The target is an acylphosphatase from Lactobacillales, a small enzyme that hydrolyses acyl phosphates.

Target sequence: MKAVHMNASGQVQAVGFRYTTKLLADRLKVTGWVKNNPDGTVEIEAQAPDAVLDQFIDGVKASPSPSGRVNKLTVKSIPLFEGQDFIVKY

The starting design is a helical minibinder of 64 residues: SNMSLEEQMKRLDALYRIAKRRLAAAEGRDPEAAAKYRRILGFIAMIDDYLIRALAERDKRRNQ

A model of the two together, with the target as the first chain:
Amino acid sequence: MKAVHMNASGQVQAVGFRYTTKLLADRLKVTGWVKNNPDGTVEIEAQAPDAVLDQFIDGVKASPSPSGRVNKLTVKSIPLFEGQDFIVKY
Amino acid sequence: SNMSLEEQMKRLDALYRIAKRRLAAAEGRDPEAAAKYRRILGFIAMIDDYLIRALAERDKRRNQ
């Protein structure tokens, strides 16, 4: 079980990027959240078993949305957190 | 006859891509066109927020 905080830069506030990130997380059973930042980046917290979390990170890098493009993704380990779902934050 | 929320998201994405290309072509060349496509992208972002909420709410009901 690992948890990460991620910041995505690029064409990441494209239509459907947050929702398709949530769909990917729901398919993989990842818990956490995704949020658009005012600076145009996307912020993600994600928690899952290690192999599953790696699949999720790879999916985000490849962009879950066809209009999205992730030019840079920073990933930082964080402490495990409480939660059962993956949600879109506003 | 009624379009699914997923189909609405796909159509909105197609409009987003067109508006993004047209803004890029107008930027630094045609200030009136650039302002127009920036406004259009603003409306698209609002609709995207609405569709995400509708999809999430529908998916929540399906999982109960």

The site on the target includes a loop carrying Q11, Q13, A14, V15 and G16, followed by a helix presenting R18, Y19, K22 and L23. Strand residues N36, G40 and V88 and loop residue Y90 also belong to it. At the start, the binder's first helix lies against the A14–G16 stretch and target S67, while its second reaches from that stretch to target R18, Y19, V88 and Y90.

All structures and binding effects here are computed predictions, with no experimental measurements behind them. Each step mutates the working design, meaning the best so far, and is compared with it.

## Step 1: M9H

With M9H, predicted binding is much weaker. In the first helix, binder M9 rests against target G16, whereas the histidine variant cannot be placed reliably on the target. Glycine leaves the backbone exposed, and a flexible, nonpolar methionine probably fits that surface better than a polar ring.

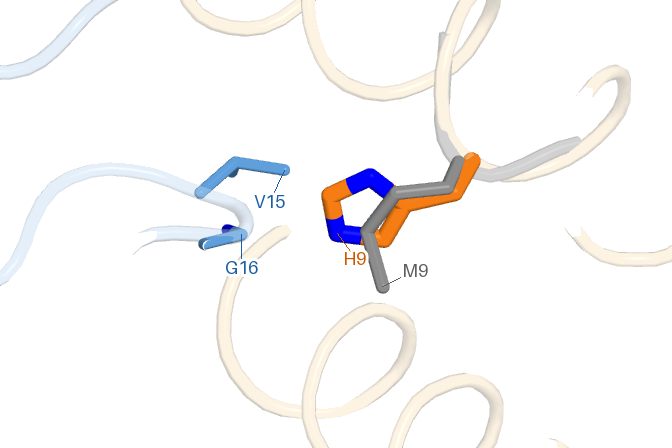
M9H laid onto the earlier pose, with the old side chain gray, the new one orange, and target V15 and G16 blue. Here and below, any dashes link polar atoms that lie close in one sampled model; the text follows the consensus of the predictions, so the two can differ.

## Step 2: D48M

D48M comes out far behind in the prediction. Binder D48, in the second helix, touches target V15, accepts a hydrogen bond from the G16 backbone and forms a salt bridge with R18. Methionine can supply neither polar interaction, which likely explains why no convincing complex emerges.

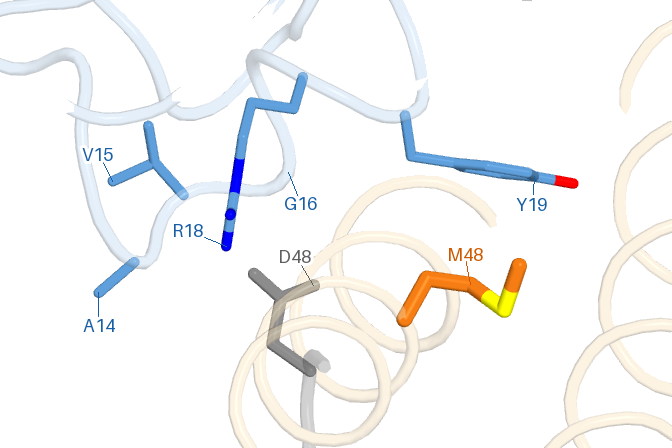
D48M with target A14, V15, G16, R18 and Y19.

## Step 3: L12F

The L12F variant is predicted to bind more weakly. Binder L12 sits against target V15 from the first helix, and with phenylalanine the binder's placement becomes uncertain. Both side chains are hydrophobic, so the ring's bulk or shape is the likelier problem.

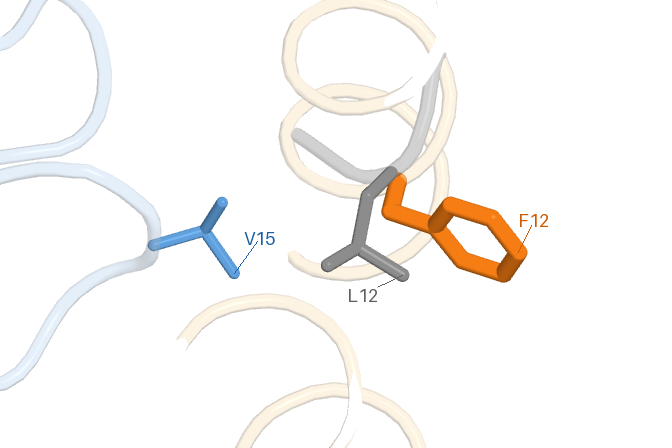
L12F laid onto the earlier pose, beside target V15.

## Step 4: Y16R

Predicted binding is greatly reduced by Y16R. The binder's first-helix tyrosine covers target A14, V15 and S67, while arginine yields no dependable binding mode. A long, positively charged side chain may be unsuitable beside this loop. The start remains the working design.

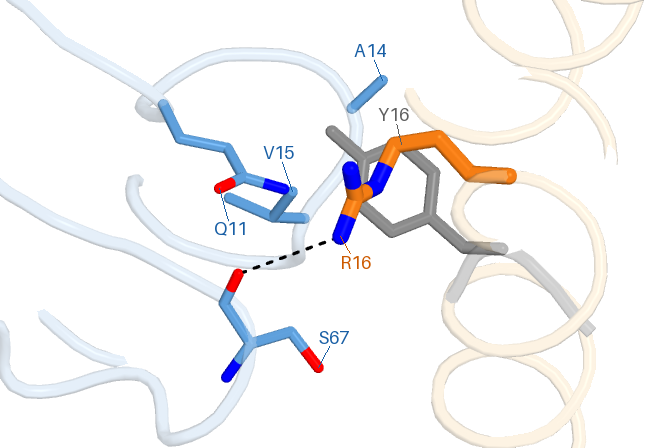
Y16R with target Q11, A14, V15 and S67.

## Step 5: D13G/L55F

D13G/L55F comes out far ahead in the prediction and becomes the working design. Binder D13 touches target V15 and hydrogen-bonds to S67; its replacement, G13, instead makes a backbone-to-backbone hydrogen bond with target A14. In the second helix, F55 meets target Y19 as leucine does.

The binder also shifts. Its L12, Y16 and D48 leave target V15, its M9 gains target A14 and V15, and its L12 gains A14. Glycine may let the helix approach the loop more closely, and phenylalanine may offer the tyrosine better aromatic packing. Because the mutations arrive together, neither can take the credit alone.

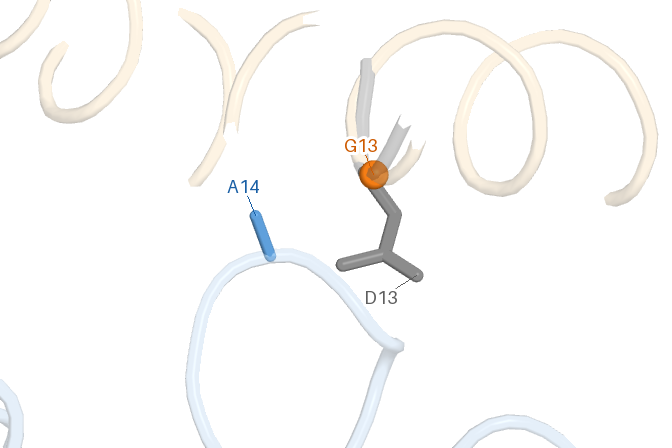
D13G beside target A14, with the old binder laid onto the new pose.

## Step 6: L12M

Predicted binding is weaker with L12M, so leucine stays. Either side chain touches target A14, but in the variant binder M9 loses its own contact with that alanine. The longer methionine may disturb its neighbour's packing.

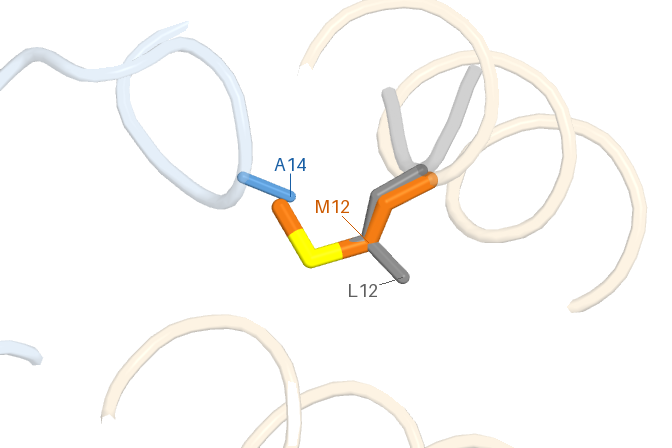
L12M beside target A14.

## Step 7: M9F/R53W

The pair M9F/R53W is predicted to bind more weakly and is set aside. Binder F9 keeps methionine's contacts with target V15 and G16 but loses A14, and W53 only grazes target Y90, against which arginine rests. New contacts from binder L5 to target Y19 and binder E6 to target P66 do not compensate. Either larger ring could fit poorly, but their effects cannot be separated.

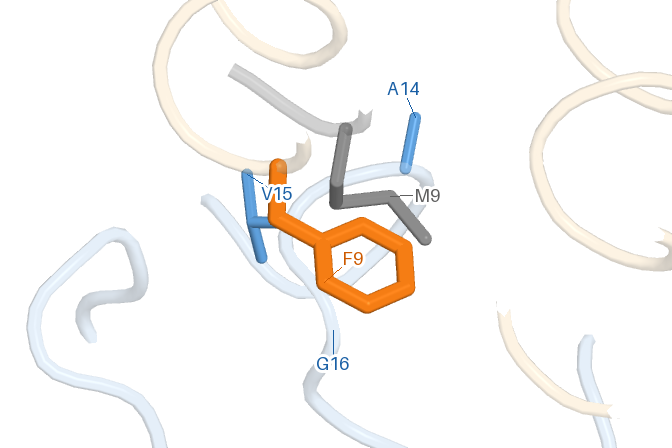
M9F with target A14, V15 and G16.

## Step 8: Y16D

Y16D improves predicted binding and is carried forward. The binder's tyrosine touches target Q13 and A14, whereas aspartate touches only A14; elsewhere, binder I52 gains target G16. Set beside Y16R, this suggests that a shorter or negatively charged side chain suits the position, although arginine was tried before the binder shifted.

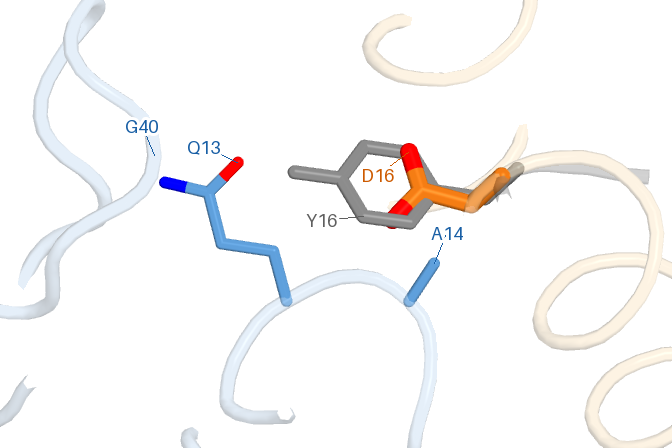
Y16D with target Q13, A14 and G40.

## Step 9: K20T

With K20T, predicted binding is much weaker. Binder K20, in the first helix, only brushes target Q13 and G40, yet the threonine variant has no reliable placement. The contacts do not explain so large an effect. Losing the charge or introducing a beta-branched residue into the helix might matter, and lysine is retained.

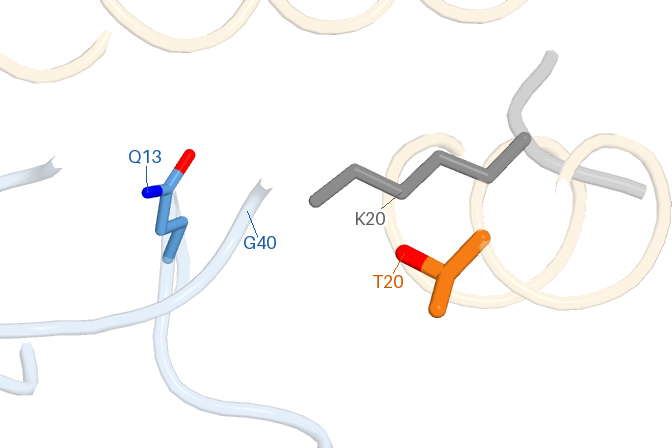
K20T with target Q13 and G40.

## Step 10: R53K

R53K leaves predicted binding essentially unchanged. From the binder's second helix, lysine lies against target Y90 just as arginine does, plausibly because both are long and positively charged. The working design keeps R53.

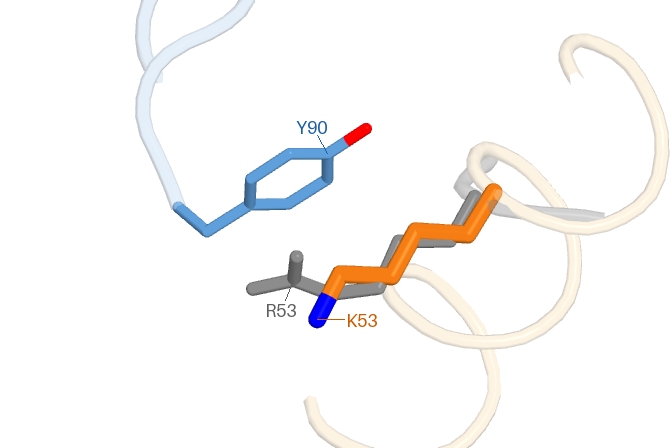
R53K beside target Y90.

## Step 11: A56I

The A56I variant is predicted to bind more tightly and becomes the working design. Binder A56, in the second helix, scarcely reaches target Y19, whereas isoleucine contacts Y19, K22 and V88. It probably fills spare room between the target's aromatic ring, lysine stem and valine with hydrophobic surface.

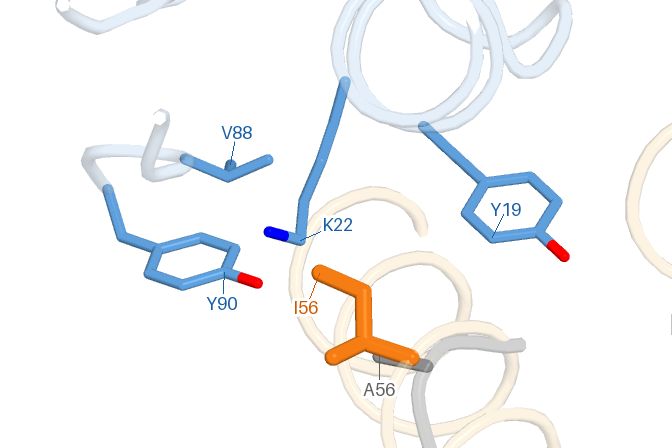
A56I with target Y19, K22, V88 and Y90.

## Step 12: L12A

Predicted binding is about the same with L12A, which is not adopted. Alanine gives up most of leucine's contact with target A14, while binder K20 gains a hydrogen bond to target Q13 that may offset the loss. Taken with L12F and L12M, this suggests the position tolerates shrinking better than added length or bulk.

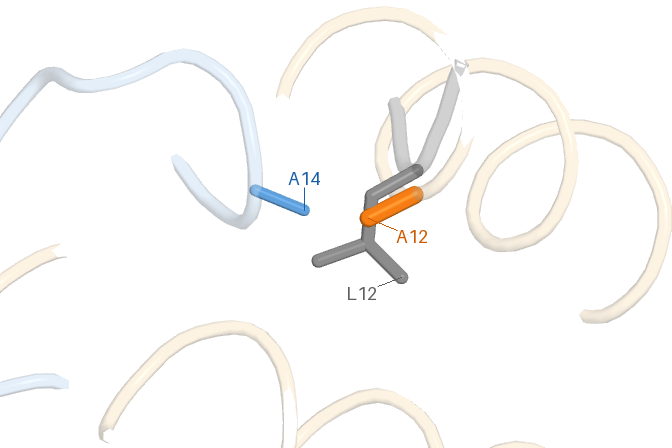
L12A beside target A14.

## Step 13: D16P/R17S

D16P/R17S falls far behind in the prediction and is dropped. In the first helix, binder D16 contacts target A14 and binder R17 contacts target Q11. After mutation, proline only skims target Q13 and A14, serine has no consistent partner, and binder I52 loses target G16. Proline may distort the helix, and serine may be too short to reach, but the pair does not show which matters.

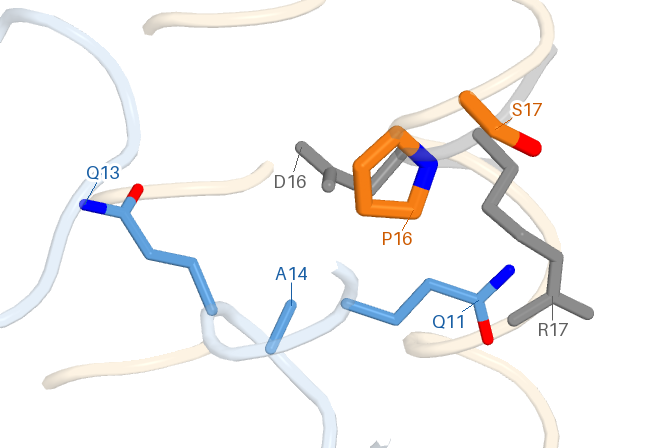
D16P/R17S with target Q11, Q13 and A14.

## Step 14: F55D

F55D sharply reduces predicted binding, so phenylalanine stays. Binder F55 lies against target Y19, and with aspartate no trustworthy arrangement is found. Since leucine also makes this contact, the likely need is nonpolar surface, which a small carboxylate lacks.

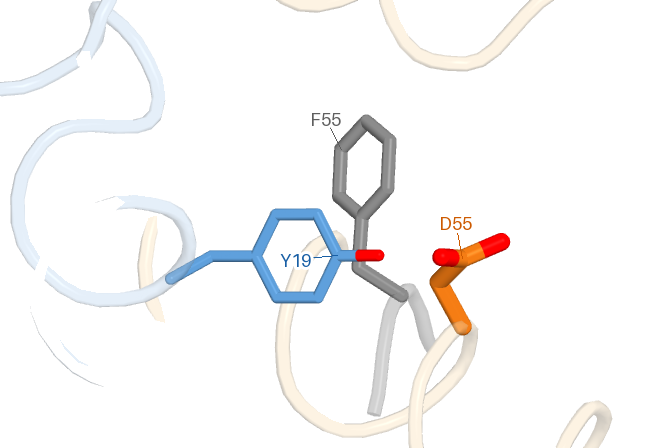
F55D laid onto the earlier pose, beside target Y19.

## Step 15: R53K

Tried with I56 now in place, R53K comes out about level in the prediction. Both binder side chains again contact target Y90, so the nearby isoleucine appears not to alter this position's tolerance. Arginine is kept.

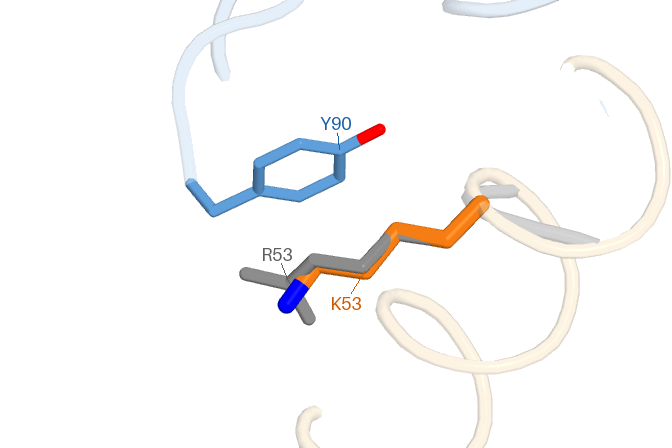
R53K next to target Y90.

## Step 16: D59Y

With D59Y, predicted binding is effectively unchanged, and the mutation is not kept. Binder D59, late in the second helix, touches and hydrogen-bonds to target Y19. Tyrosine spreads across target Y19, K22 and L23 and hydrogen-bonds to D26 instead, while binder I52 trades target Y19 for R18. Gains and losses may cancel: a broader footprint need not improve a prediction.

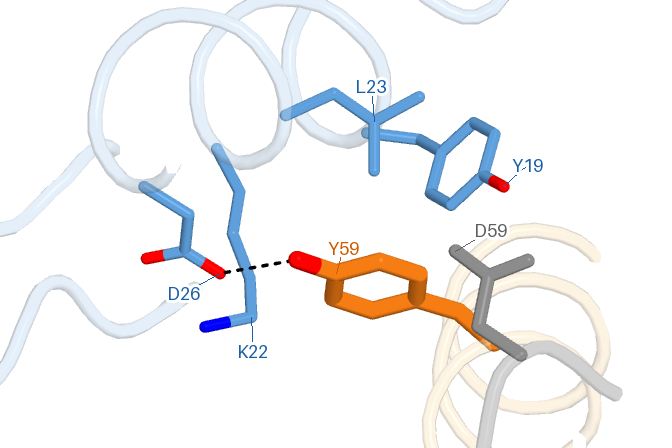
D59Y with target Y19, K22, L23 and D26.

## What this target wants from a binder

The best design overall carries D13G/Y16D/L55F/A56I and is predicted to bind much more tightly than the start, with a confidently modelled interface.

Its sequence: SNMSLEEQMKRLGALDRIAKRRLAAAEGRDPEAAAKYRRILGFIAMIDDYLIRAFIERDKRRNQ

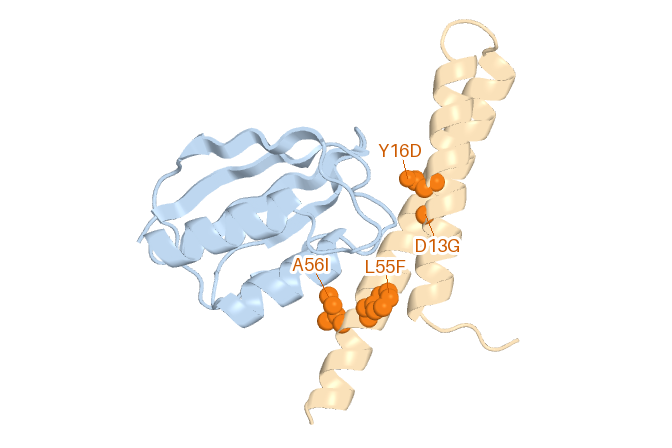
The whole final complex, with the target pale blue, the binder pale orange and side chains that differ from the start as orange spheres.

Along the binder's first helix, the predictions favor a close fit to the target's A14–G16 loop. Flexible M9 covers it, G13 bonds to its backbone, and short, acidic D16 sits beside it, with leucine or alanine at position 12. The support for G13 comes only jointly with F55. Binder K20 is worth keeping despite its slight contact, as is R17 in the absence of a separate test.

On the second helix, they favor an acidic anchor beside a hydrophobic patch. Binder D48 and D49 form salt bridges with target R18, and D48 also hydrogen-bonds to target N36 and the A14 backbone. Binder I52, F55 and I56 gather around target Y19, with both isoleucines reaching target V88. Arginine or lysine serves at binder position 53 against target Y90, and aspartate or tyrosine at 59.

The predictions disfavor histidine at binder position 9, phenylalanine or methionine at 12, arginine at 16, threonine at 20, methionine in place of the acid at 48, and aspartate at 55. M9F/R53W and D16P/R17S are disfavored as pairs.